# Side-chain swaps in a nanobody against an amino acid-binding protein

The target is an amino acid-binding protein from Eubacteriales: MIAQISIFAENRKGAMRKLTDVLGNAGIDIIALVTNDSAEFGIVRMIVSDPALAEKRLAQSGYMVHKDLVMAVDLEDRPGGLNRLLASIDESNTNIDYLYISYDRALSVPIAVIHSGDLEELEQCLKNQGYHVRSTGNFI

The starting nanobody, numbered sequentially like the target rather than by an antibody scheme: QVQLQESGGGLVQPGGSLRLSCAASGTNLSLVFMGWYRQAPGKERELVASISDNGKTIYAESVEGRFTISRDNVKNTLYLQMNSLKPEDTAMYYCRDIFRSSWGQGTQVTVSS

A model of the two together, with the target as the first chain:
Amino acid sequence: MIAQISIFAENRKGAMRKLTDVLGNAGIDIIALVTNDSAEFGIVRMIVSDPALAEKRLAQSGYMVHKDLVMAVDLEDRPGGLNRLLASIDESNTNIDYLYISYDRALSVPIAVIHSGDLEELEQCLKNQGYHVRSTGNFI
Amino acid sequence: QVQLQESGGGLVQPGGSLRLSCAASGTNLSLVFMGWYRQAPGKERELVASISDNGKTIYAESVEGRFTISRDNVKNTLYLQMNSLKPEDTAMYYCRDIFRSSWGQGTQVTVSS
């Protein structure tokens, strides 16, 4: 399990730059980021080097921000790796709320980041199938 | 598990009002960020209003000044007061635990003469 920061953001010119300036000024690295755009608002989800400080500094800057747990799992770096992971998840009795892809540059390993209401059950299922599930220290 | 149930939709004439309710279980609404979203036929789901755990609110431009989001922490219920309704407000309305991606089943609002 690793920590993720979710930020509710307006889709305005310069909004992402202002958000990342807050983190950069606090000395916080962004490891992974995904955004879901909509007409006026979106959710920015990110993995950062210091989640507690990031949450604090973003909240102090007036952002709606939340810290939650996600699972990070190593993917096979060949065609069909994500589909095989999804097939393994389908064998469990768990649902995925969302998923995005990141990359560990030091190890050259693609990473699936997964949010679910049943992270402990999902983690055990994937470990039993031989997947490597990352802890907070291993990804950052 | 978080469960969200919307109610209070219906048919209303232009200029009318409705109050939507969202009953929550498995979560404490005073501790989470909640939103109302809507989806008109053939359109993408869009945010209408949101409320933070400390009561800060944000509204879409199309509804600002007409709609009010609120919550009752005793009843664990989220509300959307919709005034001065227009035909373009016709949609399925959903409540959401924004950051946990939990959705209700929706309640239909139809504004027509």
């Amino acid at each position: 399990m690793i920590a993720q920061i979710s930020i509710f953001a307006e889709n305005r010119k310069g909004a992402m730059r202002k958000l990342t300036d807050v983190l950069g000024n606090a000395g916080i690295d962004i490891i992974a980021l995904v955004t879901n755009d909509s007409a006026e608002f979106g959710i920015v989800r990110m993995i950062v080097s210091d989640p507690a400080l990031a949450e604090k500094r973003l909240a102090q800057s007036g952002y709606m921000v939340h810290k939650d747990l996600v699972m990070a799992v190593d993917l096979e770096d060949r065609p069909g790796g994500l589909n095989r992971l999804l097939a393994s998840i389908d064998e469990s009795n768990t649902n995925i709320d969302y998923l995005y892809i990141s990359y560990d540059r030091a190890l050259s390993v693609p990473i699936a980041v997964i949010h679910s209401g049943d992270l402990e059950e999902l983690e055990q299922c994937l470990k039993n199938q031989g997947y490597h599930v990352r802890s907070t220290g291993n990804f950052i | 598990q978080v469960q969200l149930q919307e109610s209070g939709g219906g048919l209303v004439q232009p200029g009318g009002s409705l109050r939507l309710s969202c009953a929550a279980s498995g979560t404490n609404l005073s501790l989470v960020f909640m939103g109302w979203y809507r989806q008109a036929p053939g359109k993408e789901r869009e945010l209408v209003a949101s409320i933070s755990d400390n009561g800060k609110t944000i509204y879409a431009e199309s509804v600002e000044g007409r709609f009010t989001i609120s919550r009752d922490n005793v009843k664990n219920t989220l509300y959307l007061q919709m005034n001065s309704l227009k035909p373009e407000d016709t949609a399925m309305y959903y409540c959401r635990d924004i950051f946990r991606s939990s959705w209700g089943q929706g309640t239909q609002v139809t504004v027509s003469s």

Every structure and binding effect described here is computed, and none has been measured.

1. What do asparagine in place of Ser50 (CDR2) and tryptophan in place of Phe99 (CDR3) do to the binder's predicted affinity? They raise it. The starting nanobody has no reliable modelled position on the target, but this variant does. Its Trp99 lies against the target's strand residues Ser6, Ile7, Phe8, Val65 and His66 and loop residue Met64, while its backbone hydrogen-bonds to target Arg45. Asn50 only grazes target Phe8. The broad indole ring plausibly anchors the binder, though the paired swaps share the credit. This becomes the working design.

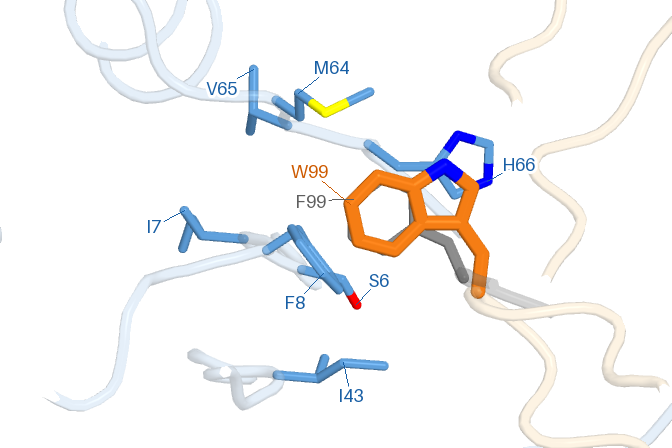
Tryptophan in place of Phe99, with the old side chain gray, the new one orange, and target Ser6, Ile7, Phe8, Ile43, Met64, Val65 and His66 blue. These views use one predicted model apiece and draw its polar contacts as dashes; the description keeps to bonds found in a majority of the models.

2. Would arginine in place of Lys56, in CDR2, give a better binder? Yes, a better one is predicted. Lys56 has no lasting contact with the target, whereas Arg56 hydrogen-bonds to the backbone of target Gly62 and rests against Met64. Both side chains are positive, so the gain probably comes from arginine's flat guanidinium group, which can donate hydrogen bonds while lying along a nonpolar neighbor. Arg56 joins the working design.

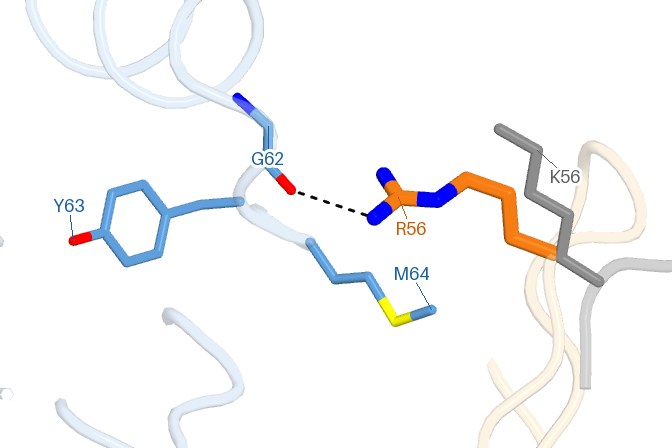
Arginine in place of Lys56, near target Gly62, Tyr63 and Met64.

3. How do serine in place of Leu29 (CDR1) and tyrosine in place of Trp99 affect recognition of the target? Predicted recognition suffers badly, and the model can no longer place the binder with confidence. Leu29 has no steady target contact to lose, while Trp99 sits at the heart of the interface. Tyrosine's smaller ring and polar hydroxyl may suit that site poorly, but an effect of Ser29 on the shape of CDR1 cannot be excluded. Neither swap is kept.

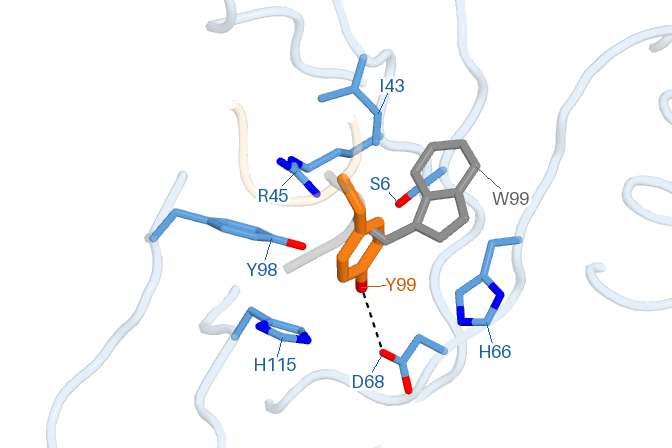
Tyrosine in place of Trp99, with target Ser6, Ile43, Arg45, His66, Asp68, Tyr98 and His115.

4. Suppose glutamate stood in place of Ser101, in CDR3. Would the binder be poorer? No, it is predicted to be about as good as before. Ser101 hydrogen-bonds to target Arg45. Glu101 forms a salt bridge with that arginine, hydrogen-bonds to target Asn36 and lies against Arg45 and Tyr98. The binder's Arg96 also ceases to sit close to the like charge of Arg45. These apparent gains bring no net benefit, perhaps because drawing a carboxylate out of water costs as much as they return. Ser101 stays.

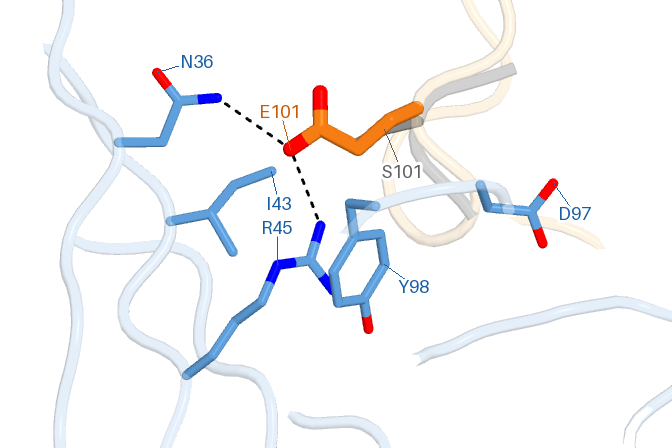
Glutamate in place of Ser101, with target Asn36, Ile43, Arg45, Asp97 and Tyr98.

5. What do lysine in place of Ile58 (CDR2) and tyrosine in place of Trp99 do to affinity? They lower predicted affinity sharply, leaving no dependable binding arrangement. In the working design, Ile58 nestles against target Phe8, Phe41 and Met64, a greasy patch with nothing to balance a lysine's charge. The variant also gives up the indole at position 99. Either swap could be responsible, and both are dropped.

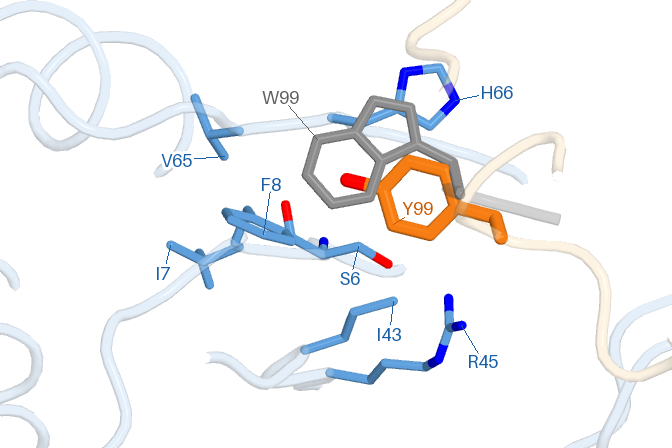
Tyrosine in place of Trp99, laid onto the earlier design's pose, with target Ser6, Ile7, Phe8, Ile43, Arg45, Val65 and His66.

6. Would serine in place of Asn50, together with phenylalanine in place of Trp99, give a better binder? No, the prediction is for a far worse one. These swaps restore the starting residues, removing Trp99's broad packing and Asn50's light touch on target Phe8 and Met64. As at the start, no convincing complex forms in the model, so Arg56 appears unable to hold the binder in place without them. The working design is unchanged.

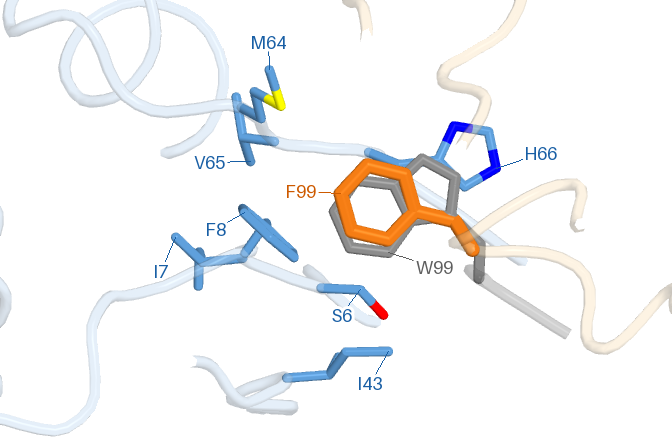
Phenylalanine in place of Trp99, with target Ser6, Ile7, Phe8, Ile43, Met64, Val65 and His66.

7. How does phenylalanine in place of Trp99, on its own, affect recognition? Predicted recognition suffers. Phe99 keeps tryptophan's packing partners and the backbone hydrogen bond to target Arg45, and also reaches target Ile43. The binder's Asn50 settles against Met64, and its Arg100 gains a salt bridge with target Asp68 and contact with His115, while its Phe33 loses contact with target Phe8. The contacts alone do not explain the decline, though the larger indole may fill the site better. Since this variant stays docked and variant 6 does not, Asn50 seems to help as well. Trp99 is retained.

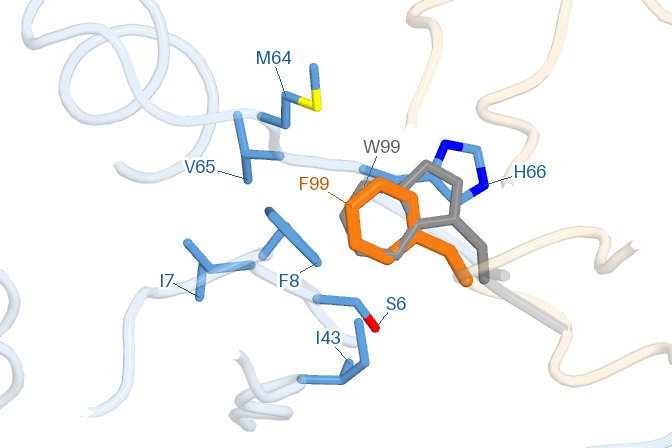
Phenylalanine as the sole swap for Trp99, with target Ser6, Ile7, Phe8, Ile43, Met64, Val65 and His66.

8. Suppose tyrosine stood in place of Arg100, in CDR3. Would the binder be poorer? Yes, far poorer in the prediction, with its placement now uncertain. Arg100 merely brushes target Asp97, Tyr98, His115 and Gly117, contacts too light to account for such a loss. Its positive charge may suit the nearby acidic residues, or a stiff aromatic ring may disturb the loop that carries Trp99. Arg100 stays.

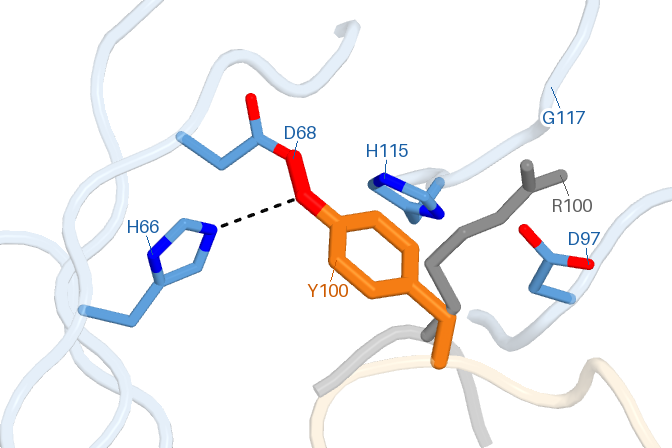
Tyrosine in place of Arg100, with target His66, Asp68, Asp97, His115 and Gly117.

9. What do methionine in place of Arg56 and glutamate in place of Ser101 do to affinity? They lower it, according to the model. Met56 cannot make arginine's side-chain hydrogen bond to the backbone of target Gly62, and it only skims Met64. Glu101 again trades serine's hydrogen bond for a salt bridge with target Arg45 and packing against Arg45 and Tyr98. Because Glu101 alone is neutral in variant 4, the loss of Arg56 is the likelier cause. Neither swap goes forward.

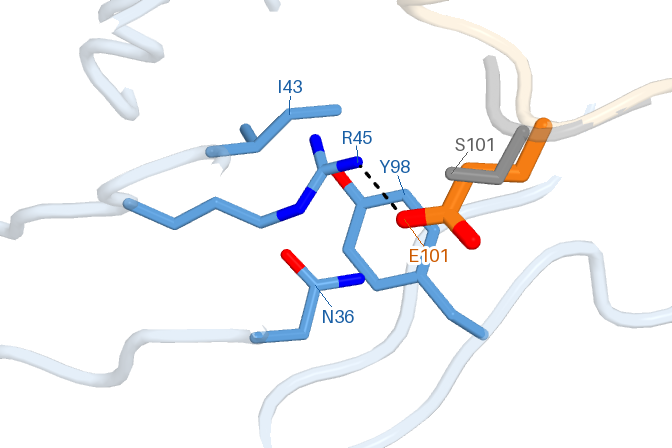
Glutamate in place of Ser101, with target Asn36, Ile43, Arg45 and Tyr98.

10. Would tyrosine in place of Asn50 give a better binder? No, it is expected to be far worse, and the model finds no trustworthy way to dock it. Asn50 sits just within reach of target Phe8 and Met64. An aromatic ring would suit those partners chemically, but there may be no room for one among the binder side chains gathered around them. Asn50 remains.

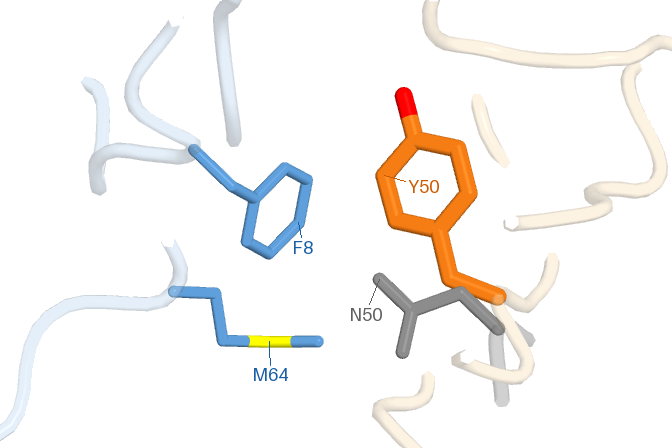
Tyrosine in place of Asn50, near target Phe8 and Met64.

11. How do glutamine in place of Ile98 and tyrosine in place of Trp99, both in CDR3, affect recognition? Computed recognition falls steeply, and the complex loses its defined arrangement. Ile98 makes a nonpolar contact with target Ile43, for which a polar amide is probably a poor substitute. Every variant carrying Tyr99 fares this badly, which casts suspicion on it, but it never appears without a second swap. Both swaps are set aside.

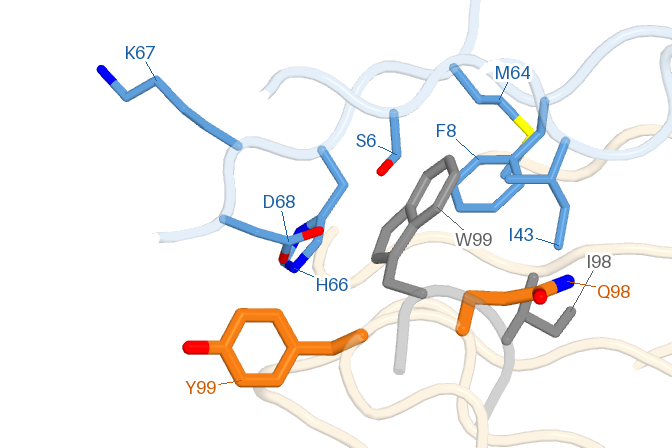
Glutamine in place of Ile98 and tyrosine in place of Trp99, with target Ser6, Phe8, Ile43, Met64, His66, Lys67 and Asp68.

12. Suppose proline stood in place of Arg96, at the base of CDR3. Would the binder be poorer? Yes, much poorer by prediction, with no settled position on the target. Arg96 lies near the like charge of target Arg45, so the contacts give no reason to miss it. Proline, however, restricts the backbone and lacks an amide hydrogen, and it may distort the loop that presents Ile98 and Trp99. Arg96 is kept.

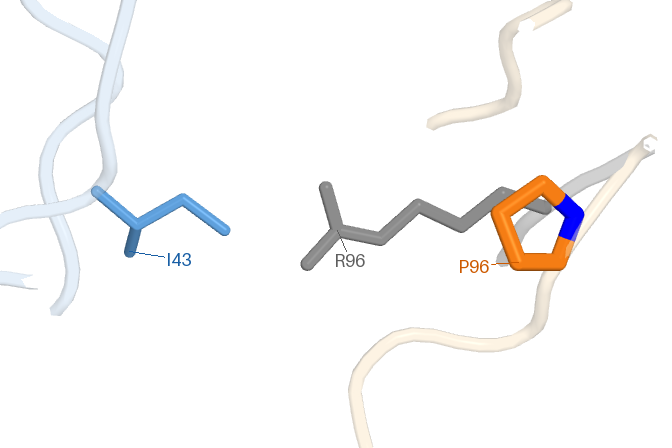
Proline in place of Arg96, laid onto the earlier design's pose, with target Ile43.

13. What does leucine in place of Phe33, in CDR1, do to affinity? It raises predicted affinity by a large margin. Leu33 packs against the same target residues as Phe33, namely Phe8 and Met64. The visible difference is in the binder's Asn50, which goes from grazing these residues to packing against them. The smaller, more flexible leucine probably keeps the nonpolar contact while letting the surfaces close together. Leu33 enters the working design.

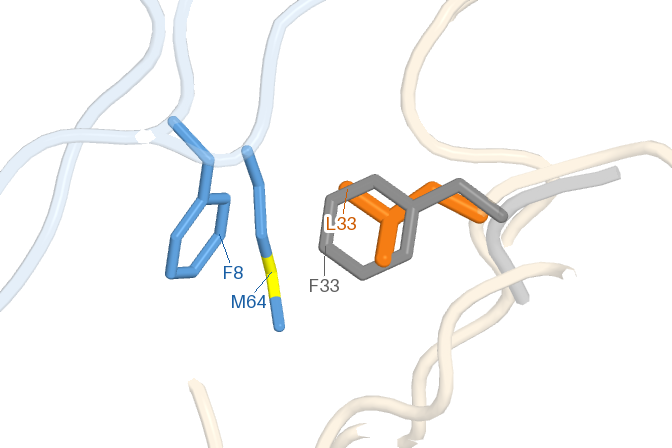
Leucine in place of Phe33, beside target Phe8 and Met64.

14. Would phenylalanine in place of Ile58 give a better binder? No, the model rates it far worse. Ile58 contacts target Phe8, Phe41 and Met64, but Phe58 holds only Phe41. The binder's Asn50 also comes away from Phe8, and its framework residue Glu61 moves off target Glu40, losing a backbone hydrogen bond along with an unfavorable pairing of charges. The ring seems to fit poorly and push this side of the interface apart. Ile58 stays.

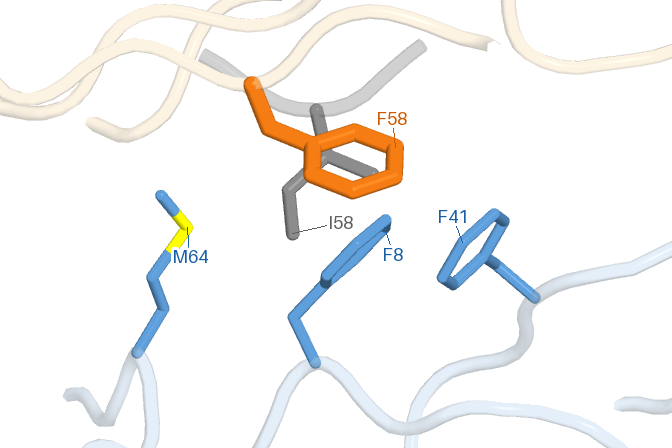
Phenylalanine in place of Ile58, with target Phe8, Phe41 and Met64.

15. How do leucine in place of Ile58 and aspartate in place of Ser101 affect recognition? It suffers in the prediction. Leu58 keeps target Phe41 but loses Phe8 and Met64, and the binder's Trp99 also loses Phe8. Ser101, by now only lightly touching target Arg45, Asp97 and Tyr98, gives way to an aspartate that rests against Tyr98, and the binder's Ile98 gains a backbone hydrogen bond to Arg45. Leucine is the same size as isoleucine, so the lost packing suggests that branching matters here, though Asp101 may contribute to the decline. Neither swap is adopted.

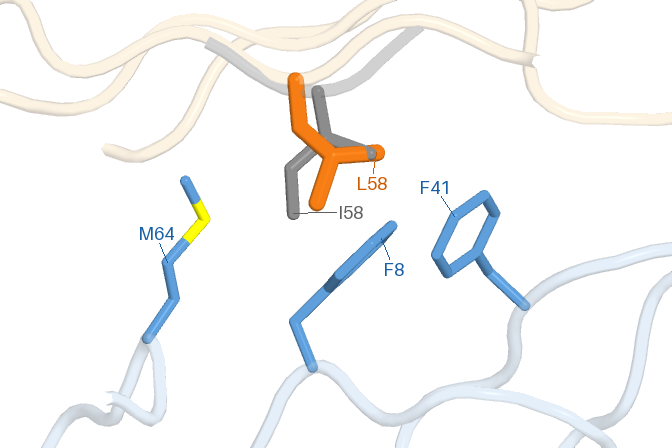
Leucine in place of Ile58, with target Phe8, Phe41 and Met64.

16. Suppose glycine stood in place of Ile98. Would the binder be poorer? Yes, it is predicted to be far poorer, and its docking becomes unreliable. In the working design, Ile98 lies against target Phe8 and Ile43. Glycine removes that nonpolar side chain entirely and probably loosens the backbone next to Trp99. Ile98 is retained.

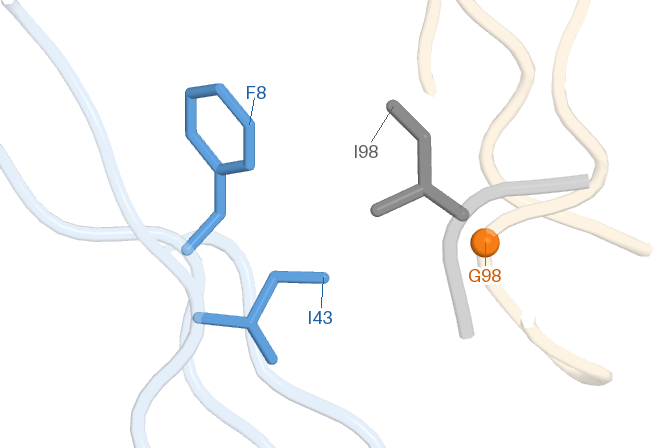
Glycine in place of Ile98, laid onto the earlier design's pose, with target Phe8 and Ile43.

The best design overall is variant 13, which carries Leu33, Asn50, Arg56 and Trp99. It has a confidently modelled interface and is predicted to bind far better than the starting nanobody.

Its sequence is: QVQLQESGGGLVQPGGSLRLSCAASGTNLSLVLMGWYRQAPGKERELVANISDNGRTIYAESVEGRFTISRDNVKNTLYLQMNSLKPEDTAMYYCRDIWRSSWGQGTQVTVSS

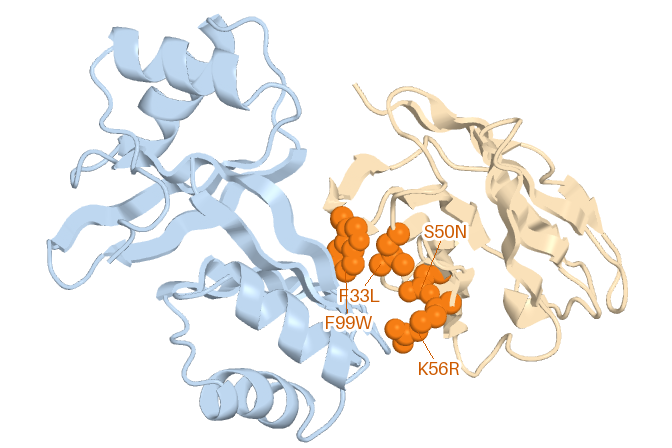
The whole final complex, with the target pale blue, the binder pale orange and the side chains that differ from the start shown as orange spheres.

The predictions favor a binder that fits closely around the target's Phe8 and Met64 and the adjoining Phe41 and Ile43. On the binder, that means tryptophan at 99 to span the strand surface and hydrogen-bond through its backbone to target Arg45, isoleucines at 58 and 98, and a compact leucine at 33, with framework Leu47 also covering Phe8 and Phe41. Asparagine suits the apparently tight space at 50, and arginine at 56 reaches the backbone of target Gly62. Arg96 and Arg100 are best retained, although their contacts do not show why.

The predictions disfavor aromatic rings at 33, 50, 58 and 100, a smaller ring at 99, proline at 96 and glycine at 98. Charged or polar residues at 58 and 98 look risky too, though they appear only alongside another swap. A salt bridge from position 101 to target Arg45 brings no predicted gain, so a snug nonpolar fit appears to matter more here than added charge pairs.